How can a small helical protein grip a surface where aromatic rings lie close to charged side chains? Rings favor nonpolar cover, while charges need water or a polar partner. This site on a DUF3168 domain-containing protein from Gammaproteobacteria presents both to an 81-residue minibinder.

Target sequence: MNIGKGLIAWLEAELKLDAFWLERPEGVKRCCVYRCISPGTISGNLKSPGIKADTYSITVYHDDPDKGHAAAEIIRTKLNDFTGDLGGYPVQQIQPTGGFDQILNAEAGIKVYQFNRDLLINH

Starting binder: GIPRLLAILQEPDEAKRVAQSDTILALLREAVQMKREGRISKREREMLTEVRYLIGKHAAAFSDSVQDQFAVLLYELFHLN

Here is the predicted structure of the unmutated complex.
């Protein structure tokens, strides 16, 4: 089990939205997207190899802005100071570190709103 | 080719997909080269859209090194030109 599989499992179970790595697939109006935004990389770091402090960016996409916002707030509130088993993957601590709401029309005239929440995950 | 890349990613067995990591990466590099040469047909572009979807669904099972290479190759394939 790795952190990405744990994050997908948690997101899909808690939000009832499909989760994708890196970018939203074309035509999908309702999903979560996650990607790692690590300051620097683990490569070349001589600190303990058993502890990672990665930042993940999670974006909720939804065509209903109230539902999208509510889903994003579930991420922020439930993962604030989280410790334990994230979708089957043990984490030492999760802290929300930022985010934004961007109420934008998607390309091709389809209205899709986005809500971003960044998480620092010590694992 | 692009049809083979799609077929490998459509494999339902996760362990079989992951075992093909090197092959998937080689086929993605080939697809990038085909794009640079203007040799991707309309049908192959449709297949590549499905390839992107499947990589997004399945990426977490691959090693960090493979995921890093996926990110570079997907960017070159879909976000340059």

The site includes the target's Phe20 and Trp21 on a strand, a loop containing Glu23, Pro25 and Glu26, and Lys5 on a helix. All structures here are computed, and every verdict on binding is a prediction from the modeled interface, not a measurement.

## Mutant 1

Q: What do Ala60→Gln in helix 3 and Phe70→Tyr in helix 4 do to the starting binder?

A: The pair is predicted to diminish binding greatly, and no reliable complex emerges. Ala60 sits against the target's Gly4 and Lys5, with a backbone hydrogen bond to Asn2, while Phe70 touches the target's Trp21. Either added polar group might be hard to accommodate. The starting design stays.

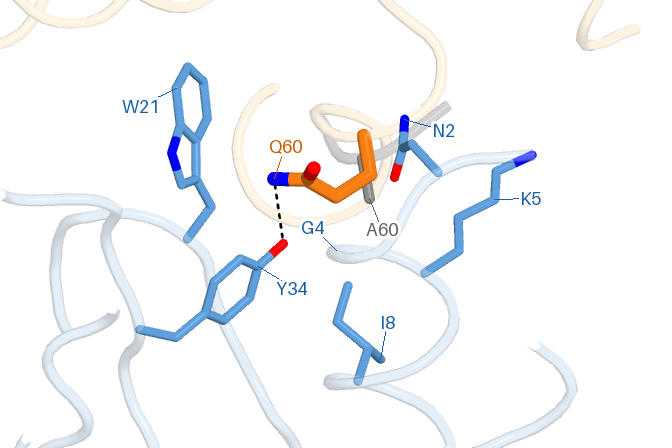
Ala60→Gln near the target's Asn2, Gly4 and Lys5, with the old side chain gray, the new one orange and target residues blue. Each close-up shows one of several predicted models, with close polar atoms joined by dashes; the text follows the consensus of the predictions, so the two can differ.

## Mutant 2

Q: What follows from Arg52→Gln in helix 3?

A: This is predicted to boost binding, and the mutant becomes the best design so far. A salt bridge to the target's Glu26 gives way to a hydrogen bond with its Glu23. The binder's Ala71 gains contact with the target's Leu22, while its Asp64 loses a salt bridge to the target's Lys52. The shorter side chain may let the binder settle more comfortably against the loop.

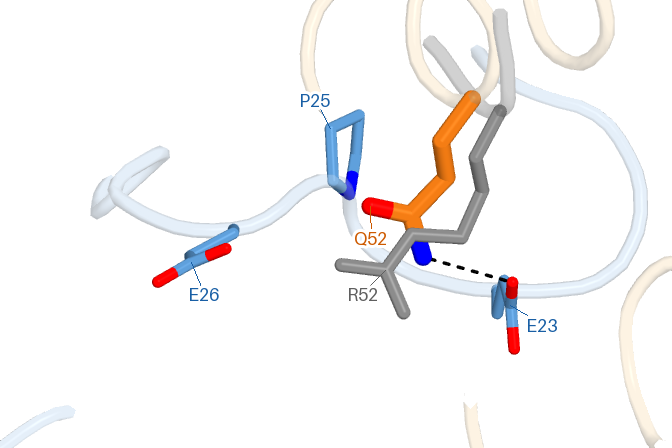
Arg52→Gln beside the target's Glu23, Pro25 and Glu26.

## Mutant 3

Q: How does Ala71→Met in helix 4 fare?

A: Predicted binding is essentially unchanged, so alanine stays. Both side chains touch the target's Trp21 and Leu22, and the binder's Lys57 loses its salt bridge to the target's Glu12. Flexible methionine apparently fits without finding new partners.

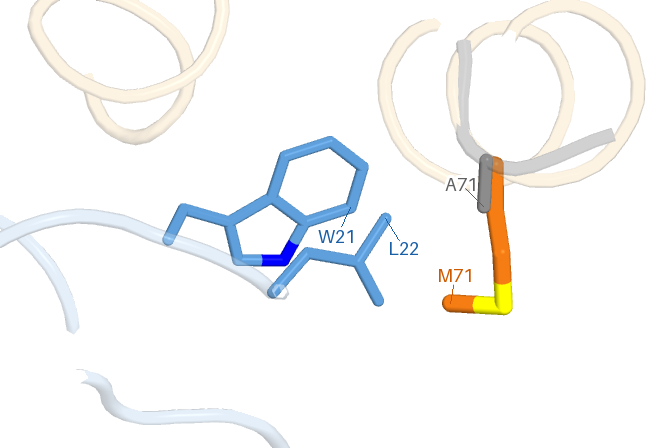
Ala71→Met with the target's Trp21 and Leu22.

## Mutant 4

Q: What about Glu14→Ala in helix 2 with Gln67→Glu in helix 4?

A: Together they are predicted to diminish binding sharply, leave the docking uncertain and are dropped. Alanine cannot keep Glu14's salt bridge to the target's Lys5, and glutamate puts a charge where Gln67 meets the target's Trp21. Either could be responsible.

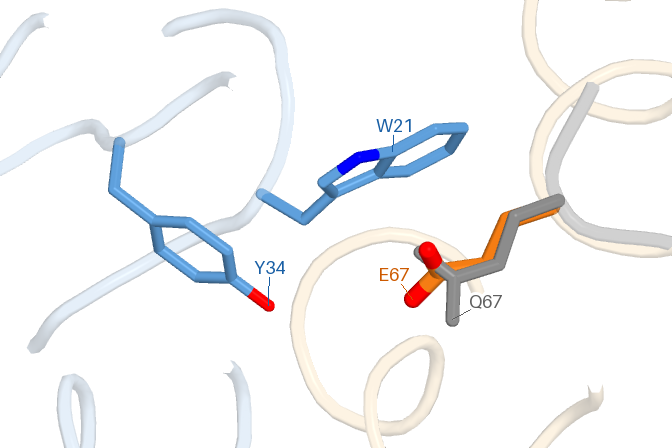
Gln67→Glu, laid onto the earlier design's pose, near the target's Trp21 and Tyr34.

## Mutant 5

Q: What happens when Ile55→Phe in helix 3 accompanies Phe70→Tyr?

A: The combination is predicted to diminish binding and is not kept. Tyr70 still meets the target's Trp21, but Phe55 only grazes the ring that isoleucine rested against. New contacts from the binder's Phe62 and His79 to the target's Asn2 and Glu23 do not compensate. Poorer cover of Trp21 is a plausible cause, though neither mutation is tested alone.

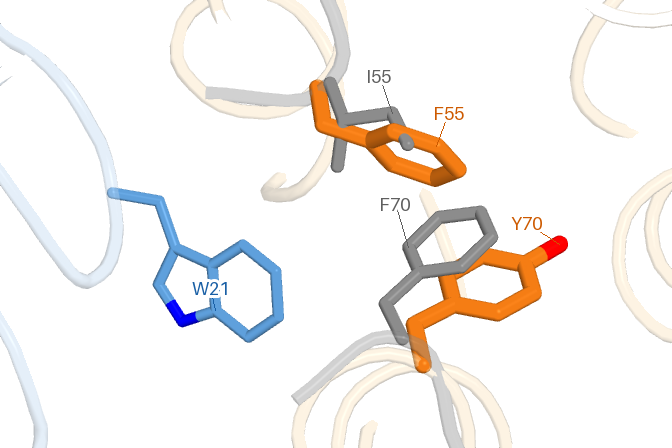
Ile55→Phe and Phe70→Tyr around the target's Trp21.

## Mutant 6

Q: What is the effect of Leu74→Gly in helix 4?

A: Glycine is predicted to diminish binding, so leucine remains. Leu74 only brushes the target's Trp21, Leu22 and Glu23, but glycine makes no lasting contact, and the binder's Ala71 loses touch with Leu22. Leucine may support the neighboring packing, and glycine also tends to loosen helices.

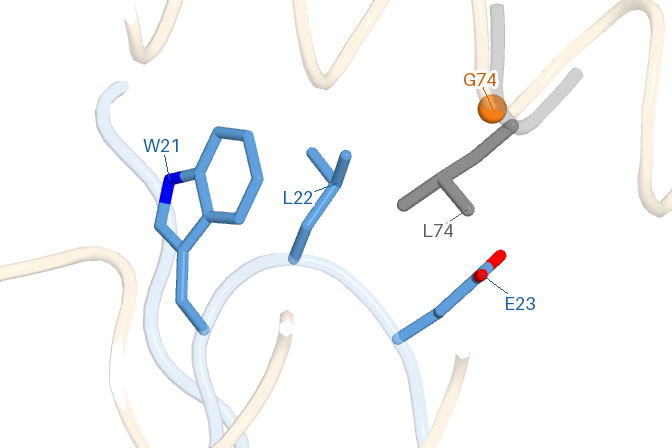
Leu74→Gly near the target's Trp21, Leu22 and Glu23.

## Mutant 7

Q: And Ala61→Gly in helix 3?

A: Here the mutation is predicted to boost binding, and it joins Gln52 in the best design so far. Alanine lightly touches the target's Asn2 and Lys5, and glycine skims only Lys5. These contacts do not explain the gain, though extra backbone freedom near the helix end might help.

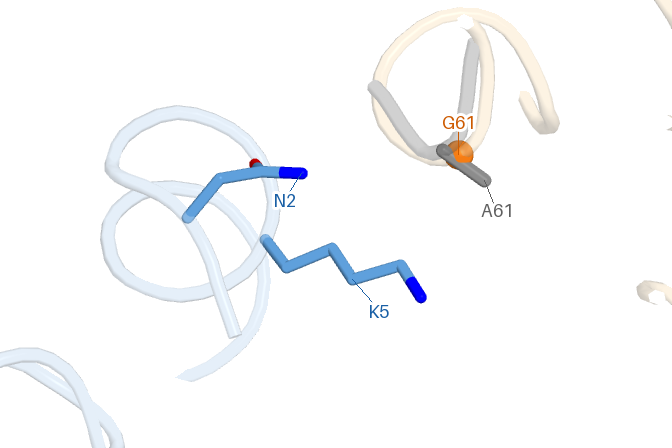
Ala61→Gly near the target's Asn2 and Lys5.

## Mutant 8

Q: What does Gly56→Lys in helix 3 do?

A: It is predicted to diminish binding severely, with no dependable placement on the target, and is discarded. Gly56 forms a backbone-to-backbone hydrogen bond with the target's Trp21. So close an approach may force lysine's charge into largely nonpolar surroundings.

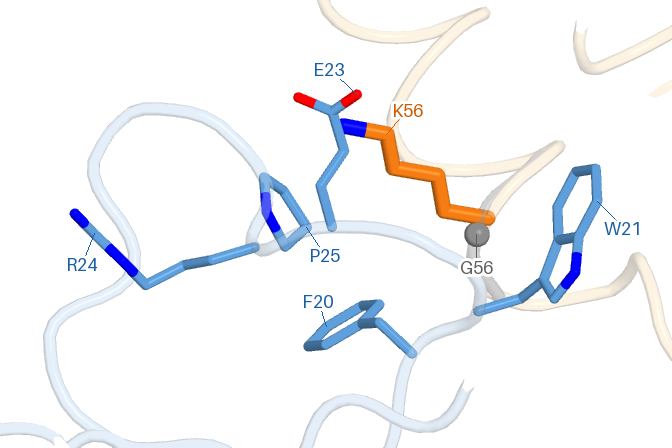
Gly56→Lys beside the target's Phe20, Trp21, Glu23 and Pro25.

## Mutant 9

Q: How does the binder respond to Ala59→Glu in helix 3?

A: The mutation is predicted to diminish binding greatly, and alanine is retained. Ala59 rests its methyl group on the target's Trp21, whereas the mutant finds no convincing fit. There is probably too little room for a larger side chain, and a charge may add to the cost.

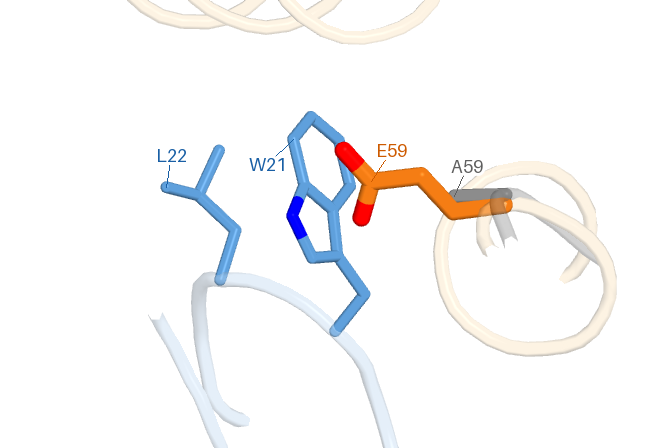
Ala59→Glu, laid onto the earlier design's pose, by the target's Trp21 and Leu22.

## Mutant 10

Q: What results from Glu14→Asp with Ala71→Tyr?

A: This pair is predicted to diminish binding steeply, yields no trustworthy complex and is set aside. Aspartate keeps the charge but may fall short of the target's Lys5. A rigid tyrosine may crowd the target's Trp21 and Leu22 where methionine could bend. The two effects cannot be separated.

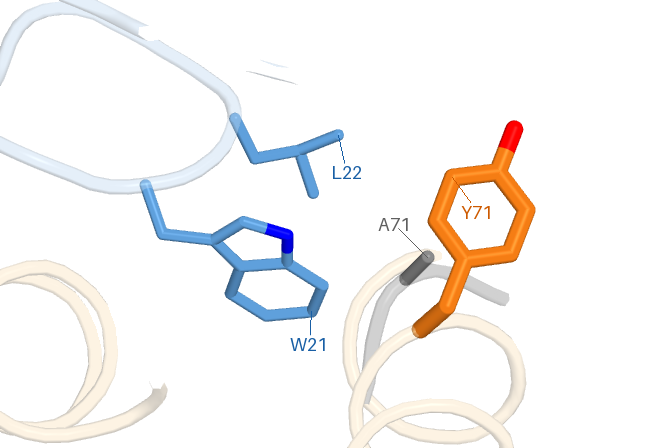
Ala71→Tyr with the target's Trp21 and Leu22.

## Mutant 11

Q: What does Gln67→Val do on its own?

A: Valine is predicted to diminish binding heavily, so glutamine stays. Gln67 lies against the target's Trp21, and the mutant cannot be docked with confidence. Valine is shorter, branched and less suited to a helix, so this spot may need glutamine's reach and neutral amide.

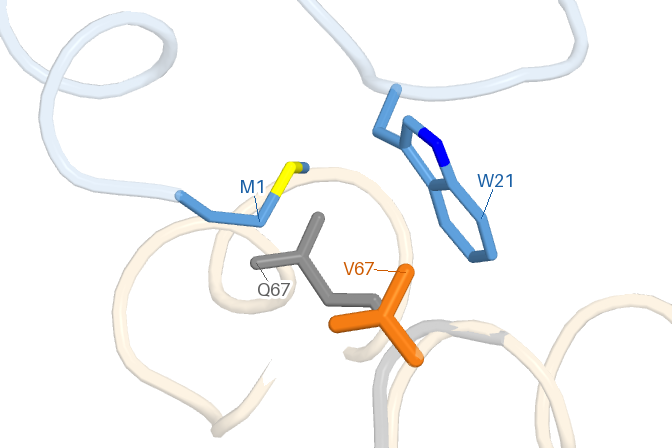
Gln67→Val near the target's Met1 and Trp21.

## Mutant 12

Q: How do Gln52→His and Leu74→Tyr fare together?

A: They are predicted to diminish binding greatly and are not carried forward. Both new residues touch and hydrogen-bond to the target's Glu23, and Tyr74 also meets its Leu22. However, the binder loses hydrogen bonds from Gln52 to the Glu26 backbone and from Thr49 to Glu26, along with Gln67's contact with Trp21. Gains around Glu23 seem to come at the expense of the wider fit.

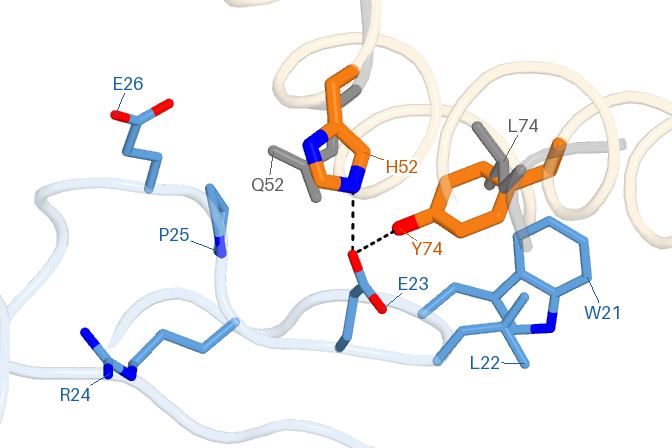
Gln52→His and Leu74→Tyr along the target's Trp21 to Glu26.

## Mutant 13

Q: What comes of Thr49→Val and Gly56→Leu, both in helix 3?

A: The pair is predicted to boost binding greatly, making this the best design so far. Leu56 keeps the backbone hydrogen bond to the target's Trp21 and nestles among Phe20, Trp21, Leu22, Glu23 and Pro25. Val49 replaces a hydrogen bond to the target's Glu26 with packing. The binder's Gln52 lets go of Glu23, and its Ile55 of Trp21. Leucine plausibly fills a hollow that glycine leaves empty, although valine may also contribute.

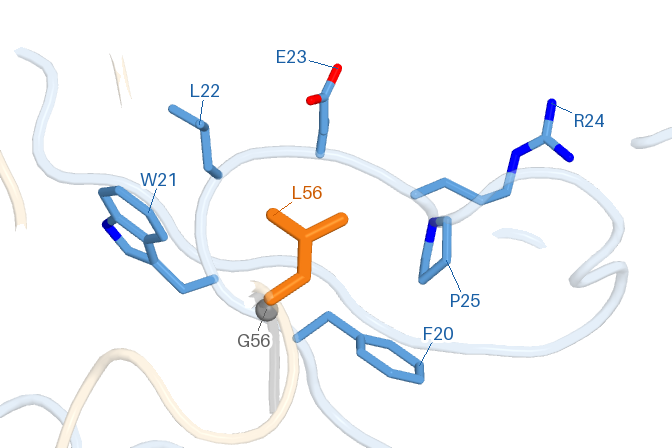
Gly56→Leu among the target's Phe20 to Pro25.

## Mutant 14

Q: What happens with Tyr53→Gln and Leu56→Val in helix 3?

A: These are predicted to diminish binding sharply, and both are dropped. No secure arrangement is found. Tyr53 covers the target's Phe20, Pro25 and Val28, and Leu56 lies against Phe20 and Pro25 too. Both replacements offer less nonpolar surface, so either could weaken this shared patch.

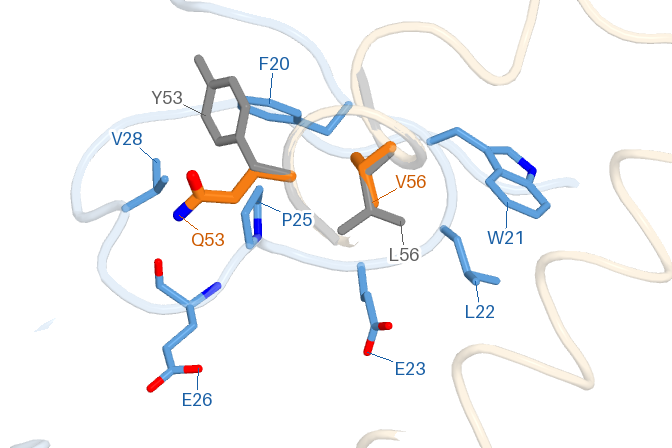
Tyr53→Gln and Leu56→Val, laid onto the earlier design's pose, near the target's Phe20, Trp21, Pro25 and Val28.

## Mutant 15

Q: What is the outcome of Ala59→Val?

A: Valine is predicted to diminish binding greatly, and alanine stays. Both touch the target's Trp21, so the contacts alone do not explain the loss. Since uncharged valine suffers as glutamate does, size is the likelier problem.

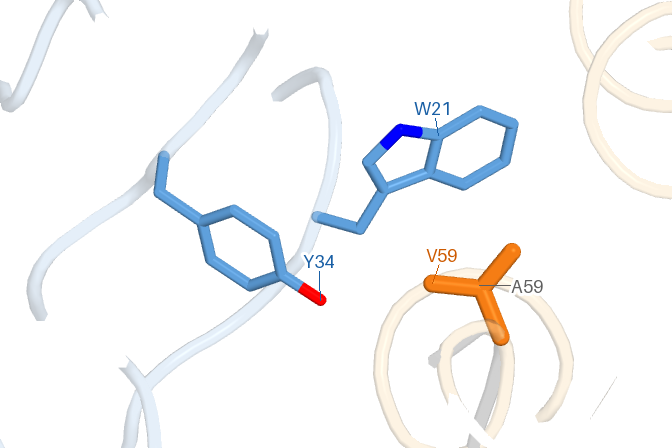
Ala59→Val near the target's Trp21 and Tyr34.

## Mutant 16

Q: What about Glu14→Arg with Ala59→Leu?

A: The combination is predicted to diminish binding severely, gives no credible complex and is discarded. Arginine puts a positive charge opposite the target's Lys5, and leucine adds bulk against its Trp21. Both look unfavorable, but their shares are unknown.

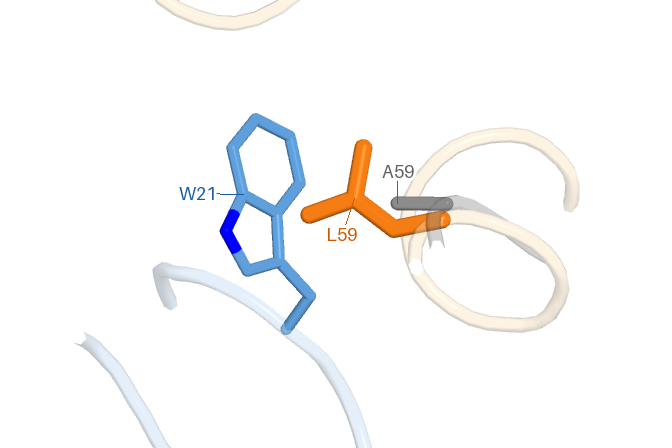
Ala59→Leu, laid onto the earlier design's pose, beside the target's Trp21.

## Mutant 17

Q: What does Leu56→Lys do?

A: Lysine is predicted to diminish binding greatly, so leucine is kept. Leucine's broad contact from the target's Phe20 to Pro25 gives way to an unresolved docking. Because leucine fits here and lysine fares badly in both backgrounds, charge or length is a likelier obstacle than simply having a side chain.

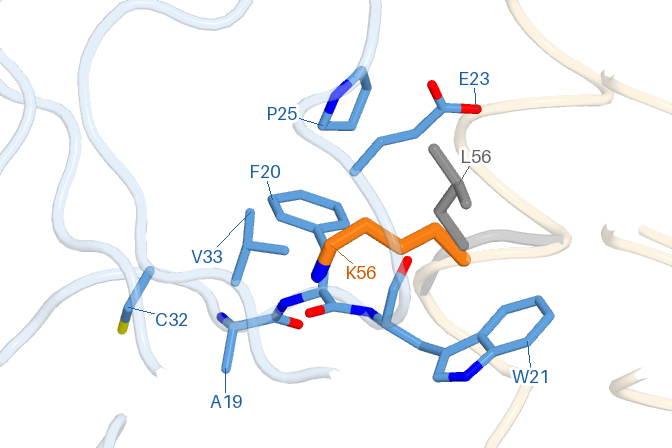
Leu56→Lys, laid onto the earlier design's pose, among the target's Phe20, Trp21, Glu23 and Pro25.

## What the target wants

The best design overall is mutant 13, carrying Thr49→Val, Arg52→Gln, Gly56→Leu and Ala61→Gly. It has a confidently modeled interface and is predicted to bind far better than the start.

Final binder: GIPRLLAILQEPDEAKRVAQSDTILALLREAVQMKREGRISKREREMLVEVQYLILKHAAGFSDSVQDQFAVLLYELFHLN

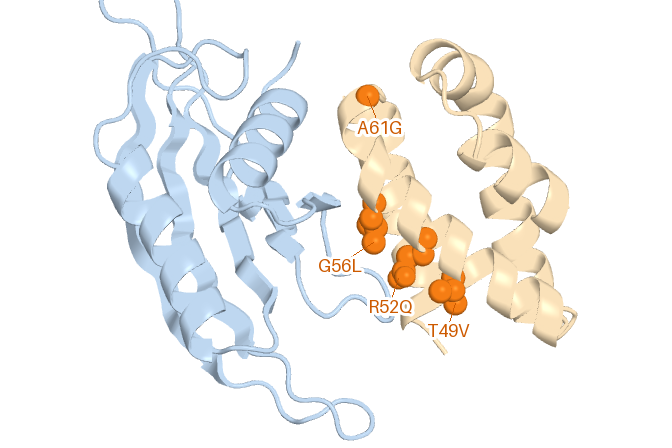
The final complex, with the target pale blue, the binder pale orange and side chains that differ from the start as orange spheres.

The predictions favor close, uncharged cover of the target's Trp21, supplied by the binder's Leu56, Ala59, Gln67, Phe70 and Ala71. Position 56 suits leucine with its backbone hydrogen bond intact, 59 favors tiny alanine, 67 favors glutamine, and 71 accepts alanine or methionine. Next door, the binder's aromatic Tyr53 covers the target's Phe20, Pro25 and Val28.

Along the target's acidic loop, the favored design uses neutral Gln52 and Val49 at Glu26, and His79 at Glu23. At the other edge, it keeps Ala60 against the target's Gly4 and Lys5, glycine at 61, and Glu14 paired with Lys5, though positions 14, 53, 60 and 70 are never changed alone.

The predictions disfavor lysine at 56, enlarging 59, valine at 67 and glycine at 74. Overall, they reward a snug fit around the target's aromatic strand more than additional polar contacts along its loop.